# Side-chain swaps in a nanobody designed against a DUF4926 domain

The starting design was a 126-residue nanobody (VHH), modeled against a DUF4926 domain-containing protein from the Telluria group.

Target sequence: MQVNDQVQLKKVAEGDEESLGRAGLVVKVVGRDDDPEQVCTVDLDETPTHHSGQVEVLTTDLTFLGR

Starting nanobody: QVQLVESGGGLVQAGGSLRLSCAASGNIPKTSTMGWYRQTPGSQRELVATIEIENGKFAGNTNYVDSVKGRFTISGDNAKNTVYLQMSSLKPEDTAVYYCNLRWDSSYPFYRMFYWGQGTQVTVSS

The predicted pose of the binder on its target:
Amino acid sequence: MQVNDQVQLKKVAEGDEESLGRAGLVVKVVGRDDDPEQVCTVDLDETPTHHSGQVEVLTTDLTFLGR
Amino acid sequence: QVQLVESGGGLVQAGGSLRLSCAASGNIPKTSTMGWYRQTPGSQRELVATIEIENGKFAGNTNYVDSVKGRFTISGDNAKNTVYLQMSSLKPEDTAVYYCNLRWDSSYPFYRMFYWGQGTQVTVSS
Repeated sequence: MQVNDQVQLKKVAEGDEESLGRAGLVVKVVGRDDDPEQVCTVDLDETPTHHSGQVEVLTTDLTFLGR
Repeated sequence: QVQLVESGGGLVQAGGSLRLSCAASGNIPKTSTMGWYRQTPGSQRELVATIEIENGKFAGNTNYVDSVKGRFTISGDNAKNTVYLQMSSLKPEDTAVYYCNLRWDSSYPFYRMFYWGQGTQVTVSS
């Protein structure tokens, strides 16, 4: 996963289910690509129903959409 | 969904005071952290102050960056779901856009969500 990759949330914490499926751009990557604990910071896209947000999650909890 | 709306910014002379407000709406997590960050052009957003939410209420646990200790006070109003930043003894170096933040942390799964307000400009003239 690289900075500026387009991604979508496929897993969220209990209680934040309304954020499931939100998409955004990767702005920071911590860890190696072969590390199962690699963490991405994602700037989530603003939509008519969602204000801007930023999330830190495991890369494995993201769906890659494009580079 | 969570929304944060800041207000109370403006122009003030050095030594003056302002109170910023951040009204939170939507499904606020019962365990979370609210706070204020600030940003000047060309710099990263920096932490100013935080207040913890426990059991859906402001818990009184607060934290401040050293440069504002003794001058700024963060507080919350449970009835209004509103966080305040009382700023006193303002200096020109406090000039910035101030952002309200709500942070939701989970360890299982690892998940840290940040919700941001639109920002409110604070300008301190000498």

Residues are numbered sequentially along each chain, without an antibody numbering scheme. All structures were computed, and every statement about binding is a prediction drawn from them rather than a measurement.

The nanobody sat on the target mainly through CDR3. The backbones of its Arg112 and Phe114 hydrogen-bonded to those of Glu56 and Gln54 in a target strand, while its Trp104, Pro109 and Tyr111 lay against the target loop spanning Lys11 to Asp16. Framework residue Gln1 reached the target's Glu18, Thr49 and His50.

All swaps were in the binder's CDR3. Each mutant was compared with the parent, meaning the best design up to that point.

## 1. Phe110His and Arg112Val

Binder Phe110 rested on target Val39, Glu56 and Val57, and Arg112 formed a salt bridge with target Glu56. With both swaps introduced, the predicted affinity of the binder for the target rose, and this mutant became the parent.

His110 touched target Val39 and Leu58, while Val112 kept only the backbone hydrogen bond to Glu56. The salt bridge was thus dispensable in this combination. Valine favors an extended backbone and may have steadied the strand pairing, but neither swap could be credited separately.

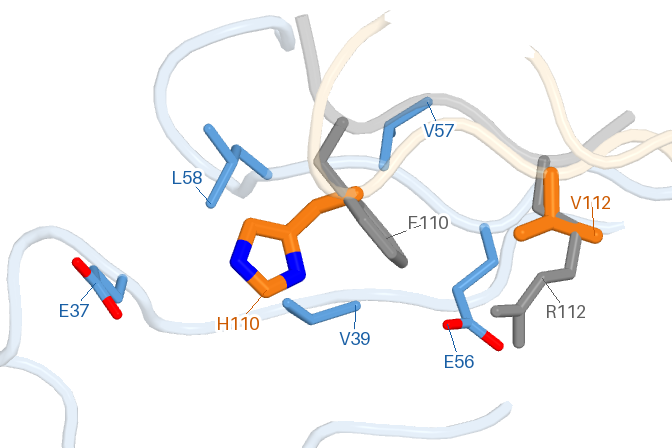
Phe110His and Arg112Val near target Val39, Glu56 and Leu58, with old side chains in gray, new ones in orange and target residues in blue. Here and below, any dashes link polar atoms that lie close in one sampled model; the discussion ignores those that don't recur across predictions.

## 2. Tyr111Phe

Binder Tyr111 lay against target Val12, Ala13, Asp16, Val55 and Val57 and hydrogen-bonded to Asp16. With Tyr111Phe, the binder was predicted to hold the target far less firmly, and the parent was kept.

The mutant could not be placed reliably on the target. Phenylalanine lacks only the hydroxyl, suggesting that the bond to Asp16 was important.

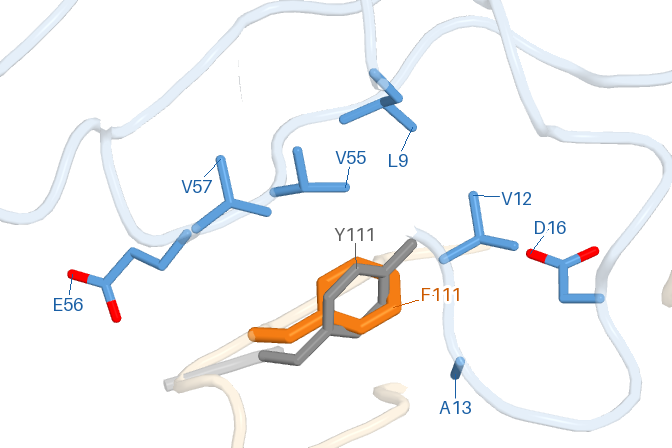
Tyr111Phe among target Val12, Ala13, Asp16 and Val57.

## 3. Tyr111Lys

Lysine replaced the same tyrosine, whose ring adjoined the target's valines and whose hydroxyl met Asp16. Modeling suggested that the binder lost much of its affinity for the target, so the swap was discarded.

No dependable binding mode emerged. Lysine could in principle pair with aspartate, but a flexible, charged chain probably suited the nonpolar surroundings poorly.

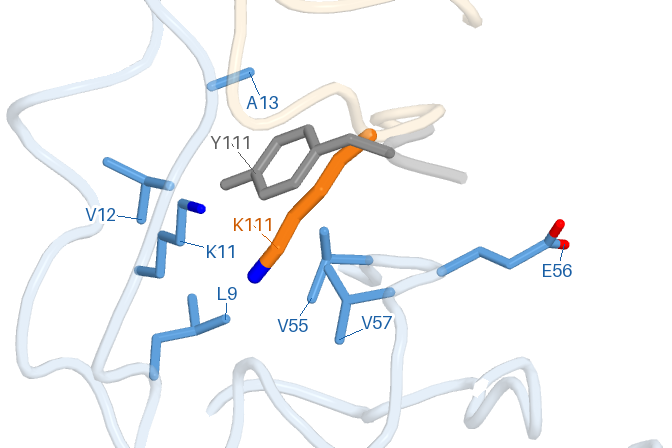
Tyr111Lys, laid onto the parent's pose, near target Val12, Ala13, Val55 and Val57.

## 4. Tyr111Ala

Alanine reduced binder Tyr111, which spanned the target's loop and strand, to a methyl group. For this binder, the swap was predicted to hinder binding severely, and tyrosine stayed.

The complex was too uncertain to interpret. Alanine presumably gave up both the ring's packing and the hydrogen bond.

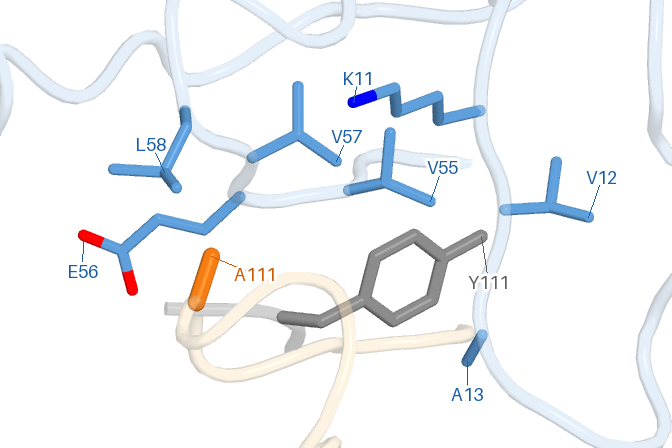
Tyr111Ala near target Val12, Ala13, Val55 and Val57.

## 5. Trp104Tyr and Phe114Trp

Binder Trp104 touched target Gly15 and Asp16, and Phe114 lay against target Gln54. With the two swaps introduced, computed affinity held roughly steady, and the parent was not replaced.

Tyr104 contacted target Ala13 and Asp16 and hydrogen-bonded to the Glu14 backbone. Trp114 kept the backbone bond and covered Gln54 and Glu56, while binder His110 traded Leu58 for a hydrogen bond to Glu56. Both positions appeared to accept another aromatic residue, although opposing effects could have canceled.

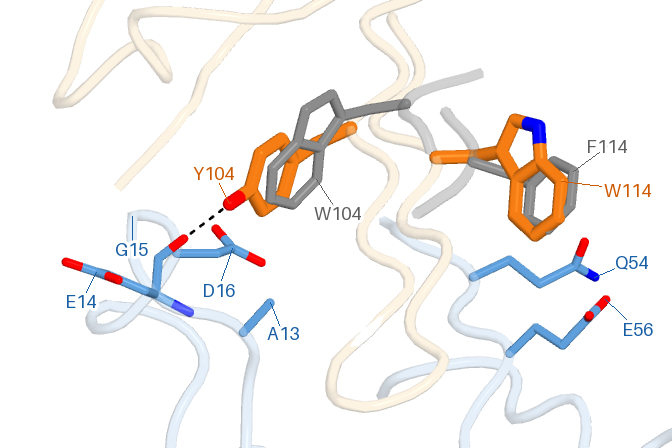
Trp104Tyr and Phe114Trp with target Ala13, Glu14, Asp16, Gln54 and Glu56.

## 6. Met113Lys

Binder Met113 made nonpolar contact with target Leu44 and Val55. With Met113Lys, the modeled binder held the target far more firmly, and the mutant became the parent.

Lys113 still touched Val55, but also formed a salt bridge with target Asp16 and a hydrogen bond to Ser19. Its hydrocarbon stem apparently preserved some packing while its amine reached polar partners that methionine could not use. These seemed to outweigh the like charge of nearby target Arg22 and the loss of binder Tyr111's contact with Val55.

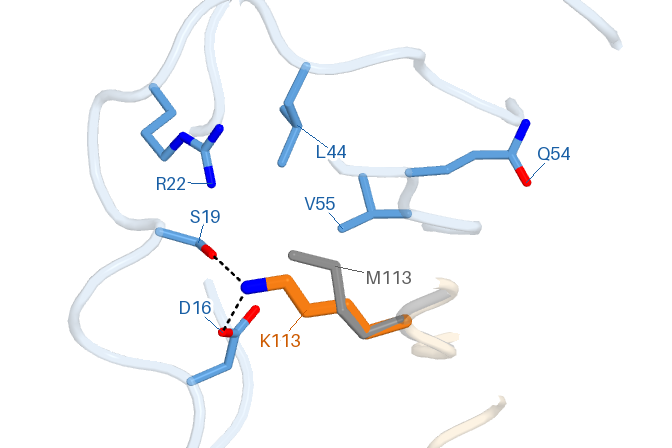
Met113Lys among target Asp16, Ser19, Arg22, Leu44 and Val55.

## 7. Tyr111Pro and Phe114Met

Binder Tyr111 now touched target Val12, Ala13, Asp16 and Val57, and Phe114 rested on Gln54. Modeling suggested that, upon these swaps, the binder lost affinity sharply. Neither was retained.

No credible pose was obtained. Proline removes the phenol and constrains the backbone beside the strand pairing, which could have sufficed, so methionine's effect remained unknown.

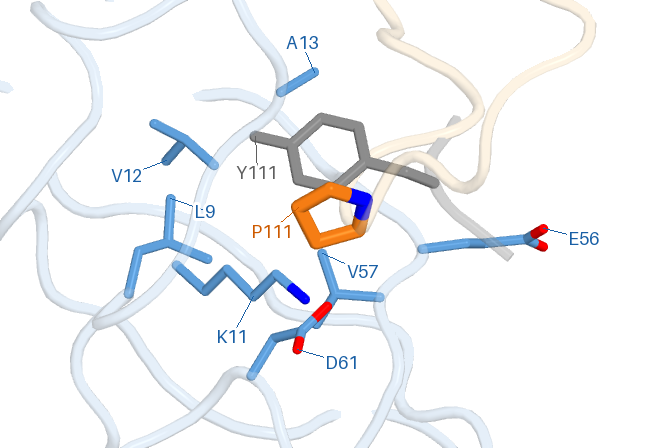
Tyr111Pro near target Val12, Ala13, Glu56 and Val57.

## 8. Val112Asn

Binder Val112 engaged target Glu56 through its backbone alone. Val112Asn was predicted to hinder binding and was set aside.

Asn112 kept that bond and added another hydrogen bond to Glu56, and binder Tyr111 regained target Val55, so the contacts did not explain the decline. Asparagine's lower preference for strand geometry may have contributed.

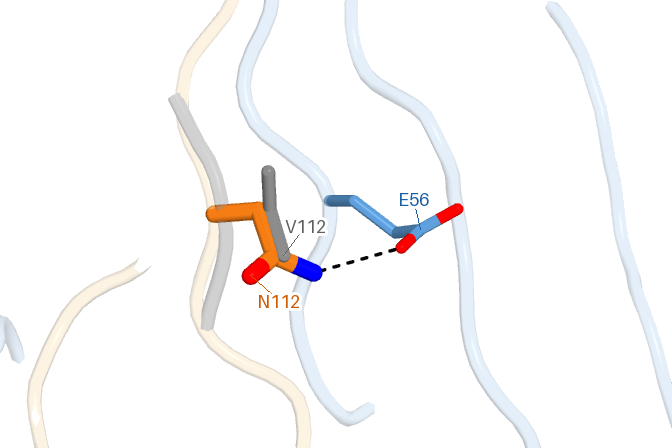
Val112Asn beside target Glu56.

## 9. Tyr111Phe

Binder Tyr111 now shared target Asp16 with Lys113, the former through a hydrogen bond and the latter through a salt bridge. With Tyr111Phe introduced into this parent, predicted affinity fell steeply, and the parent stood.

The mutant's placement was unreliable. Lysine's link to Asp16 apparently could not stand in for the tyrosine hydroxyl.

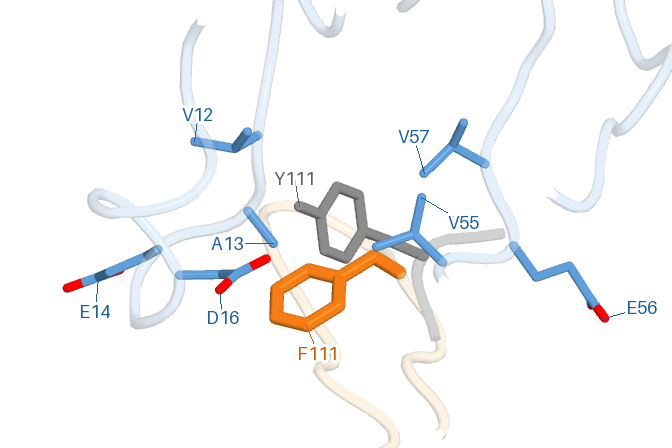
Tyr111Phe, laid onto the parent's pose, near target Val12, Ala13, Asp16 and Val57.

## 10. Phe114Val

Binder Phe114 met target Gln54 through both its ring and its backbone. With Phe114Val, the binder was expected to hold the target less firmly, so phenylalanine was kept.

Val114 preserved the backbone bond but no longer covered Gln54. Gains elsewhere, including a salt bridge from binder Arg103 to target Glu56, did not compensate. A broad ring probably suited this strand surface better than a short, branched side chain.

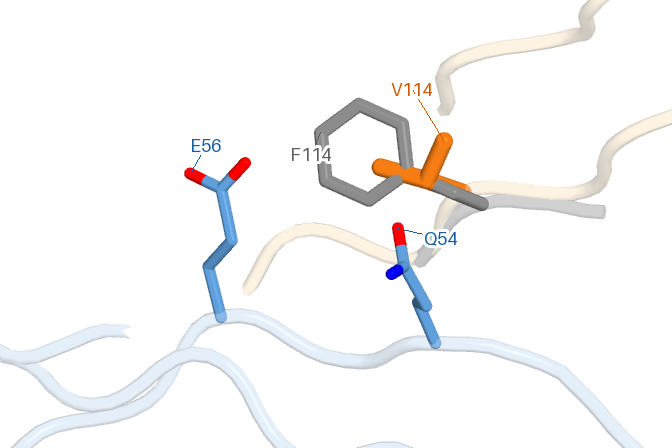
Phe114Val beside target Gln54 and Glu56.

## 11. Tyr111Arg and Val112Leu

Binder Tyr111 linked target Asp16 with Val12, Ala13 and Val57, while Val112 paired with the Glu56 backbone. Modeling suggested that the double mutant lost much of its affinity, and it was dropped.

Its position on the target was left unresolved. Given the earlier single swaps, losing tyrosine was the likelier cause, and leucine could not be judged.

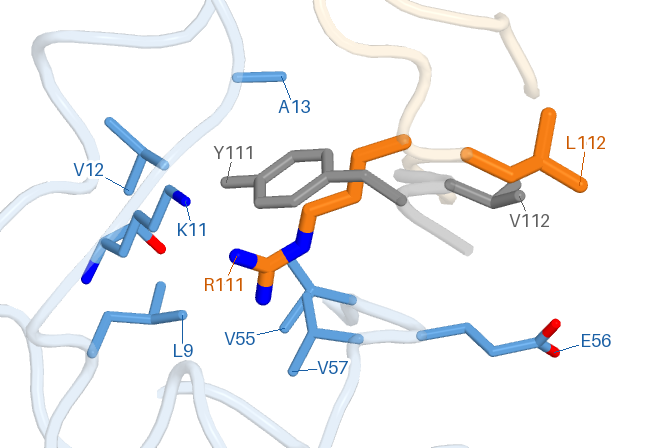
Tyr111Arg and Val112Leu, laid onto the parent's pose, near target Val12, Ala13, Glu56 and Val57.

## 12. His110Tyr and Phe114Ile

Binder His110 touched target Val39 and Leu58, and Phe114 covered Gln54. Together, the swaps were predicted to hinder binding, leaving the parent unchanged.

Tyr110 kept histidine's partners and hydrogen-bonded to target Glu56. Ile114 retained the backbone bond and touched Gln54 and Glu56, and binder Arg103 gained a salt bridge to Glu56. The richer contacts did not account for the result. Losing the ring at 114 may have mattered, as with valine, but that swap was not isolated.

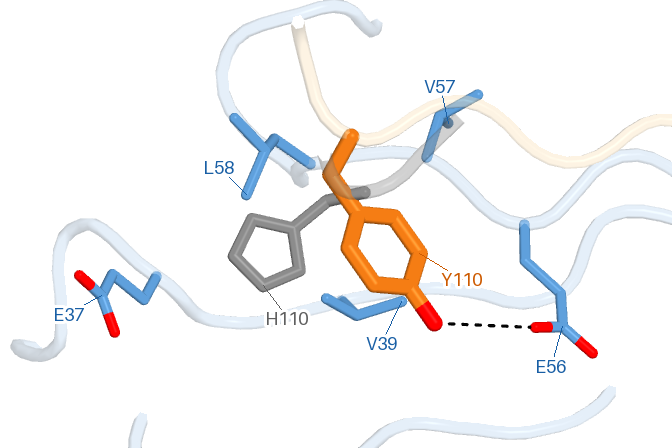
His110Tyr near target Val39, Glu56 and Leu58.

## 13. His110Met

Methionine replaced binder His110, which rested on target Val39 and Leu58. With this swap introduced, computed affinity fell, and histidine was retained.

Met110 touched the same residues, so the contacts offered no explanation. A compact ring may have cost less to immobilize than a flexible chain.

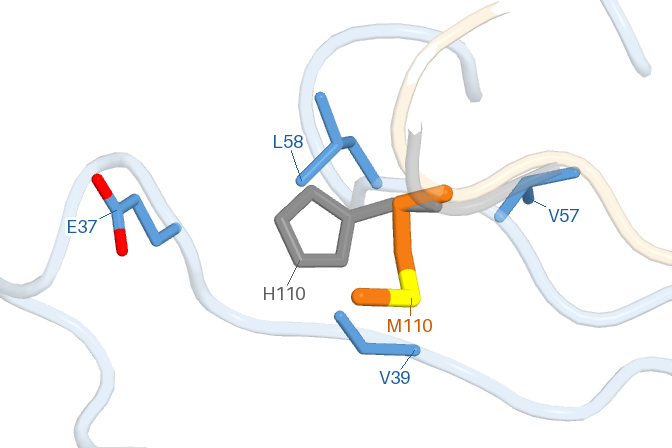
His110Met near target Val39 and Leu58.

## 14. Tyr108Arg

Binder Tyr108 touched only target Ala13. With Tyr108Arg, the binder was predicted to hold the target more firmly, and this mutant became the parent.

Arg108 kept Ala13, lay along target Lys11 and formed a salt bridge with target Asp61. Reaching that carboxylate likely outweighed the repulsion from Lys11.

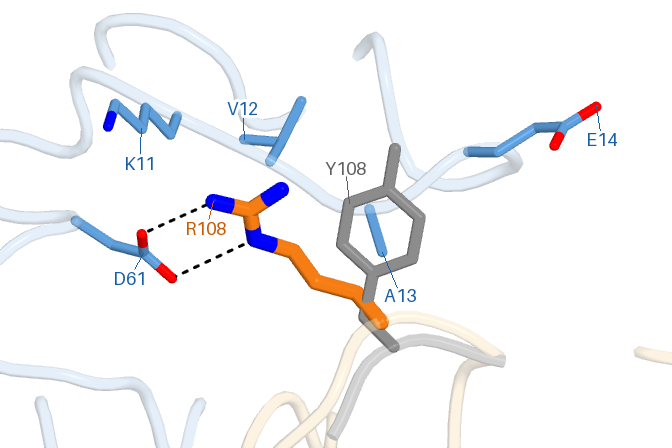
Tyr108Arg among target Lys11, Ala13 and Asp61.

## 15. Tyr111Lys

In the new parent, binder Tyr111 still hydrogen-bonded to target Asp16 and touched Val12, Ala13 and Val57. Modeling suggested a large loss of affinity upon Tyr111Lys, which was not adopted.

No trustworthy complex resulted. The added salt bridges at binder positions 108 and 113 apparently did not relieve the need for tyrosine.

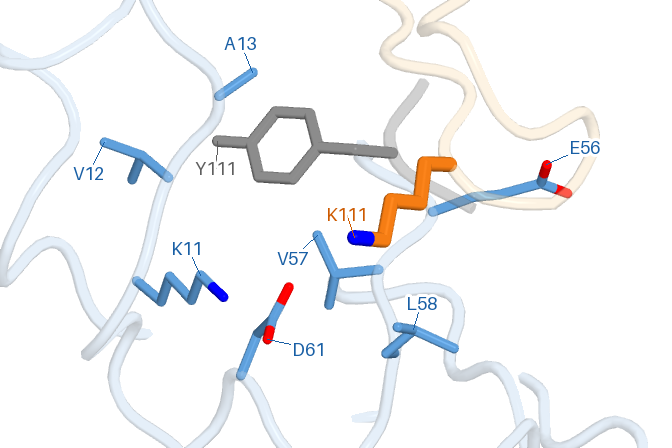
Tyr111Lys near target Val12, Ala13 and Val57.

## 16. Trp104Tyr and Phe114Asn

Binder Trp104 lay on target Ala13, Gly15 and Asp16, and Phe114 on Gln54 and Glu56. For this binder, the pair was predicted to hinder binding greatly, and both were discarded.

The mutant could not be positioned with confidence. Because Tyr104 had been tolerated alongside Trp114, suspicion fell on the small, polar Asn114, although that comparison involved an earlier parent.

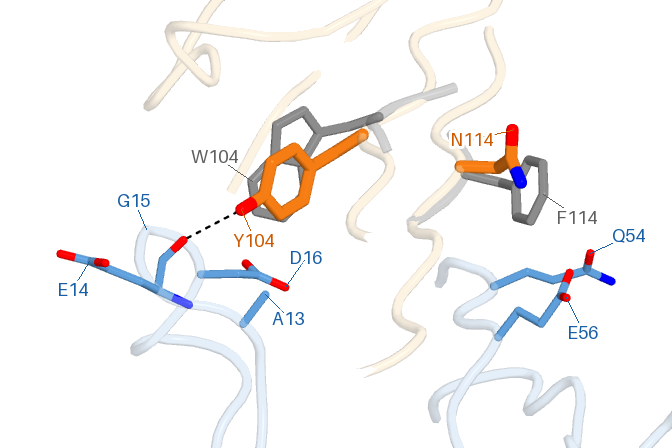
Trp104Tyr and Phe114Asn near target Ala13, Gly15, Asp16, Gln54 and Glu56.

## 17. Tyr111Phe

This swap removed the hydroxyl joining binder Tyr111 to target Asp16, now with Arg108 present. Predicted affinity dropped sharply, and the parent was kept.

Once again, the binding mode was uncertain. The same result in three backgrounds supported a specific need for the hydroxyl.

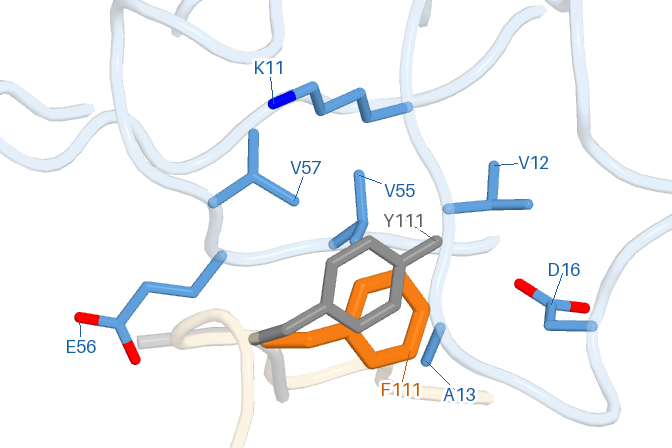
Tyr111Phe among target Val12, Ala13, Asp16 and Val57.

## 18. Arg108Ile

Binder Arg108 touched target Lys11 and Ala13 and paired with Asp61. With Arg108Ile, the modeled binder held the target less firmly, so arginine stayed.

Ile108 contacted only Ala13, as tyrosine had. Removing the like charge near Lys11 evidently did not repay the lost salt bridge and packing.

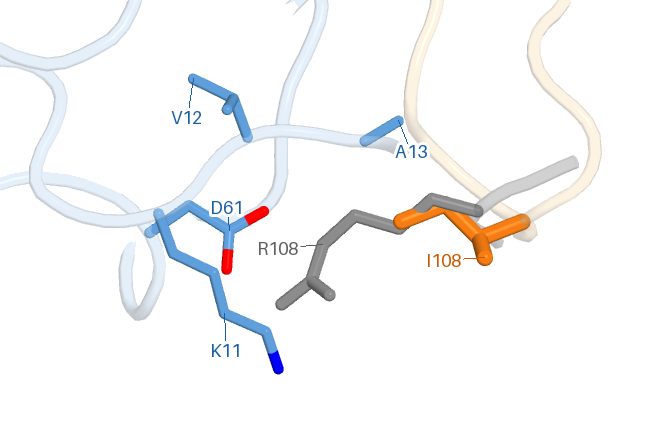
Arg108Ile near target Lys11, Ala13 and Asp61.

## The final design and the target's preferences

The best design was mutant 14, carrying Tyr108Arg, Phe110His, Arg112Val and Met113Lys. It was predicted to bind far better than the starting design, although its modeled interface was only moderately confident.

Final nanobody: QVQLVESGGGLVQAGGSLRLSCAASGNIPKTSTMGWYRQTPGSQRELVATIEIENGKFAGNTNYVDSVKGRFTISGDNAKNTVYLQMSSLKPEDTAVYYCNLRWDSSRPHYVKFYWGQGTQVTVSS

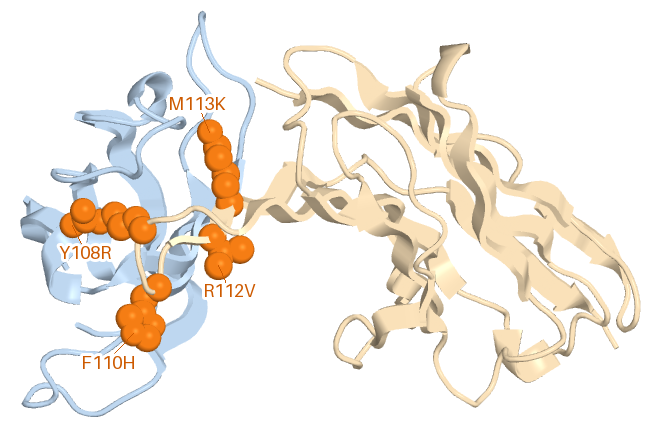
The final complex, with the target in pale blue, the binder in pale orange and side chains that differ from the start as orange spheres.

The predictions favored a CDR3 that paired through the backbones of positions 112 and 114 with target Glu56 and Gln54, anchored by tyrosine at 111. That residue supplied both a ring for the nonpolar patch and a hydroxyl for Asp16, and every mutant lacking it fared far worse.

Positive charge was favored where it reached a target carboxylate: lysine at 113 for Asp16 (and Glu18 in the final model), and arginine at 108 for Asp61. The predictions also favored a large aromatic at 114, histidine over methionine at 110, and valine over asparagine at 112. Position 104, against the target loop, was examined only with aromatic residues.

The changes to avoid were replacing Tyr111, putting a smaller, nonaromatic residue at 114, and removing the charge at 108. Added contacts with target Glu56 were a poor guide, since several mutants gained them without any improvement in predicted binding.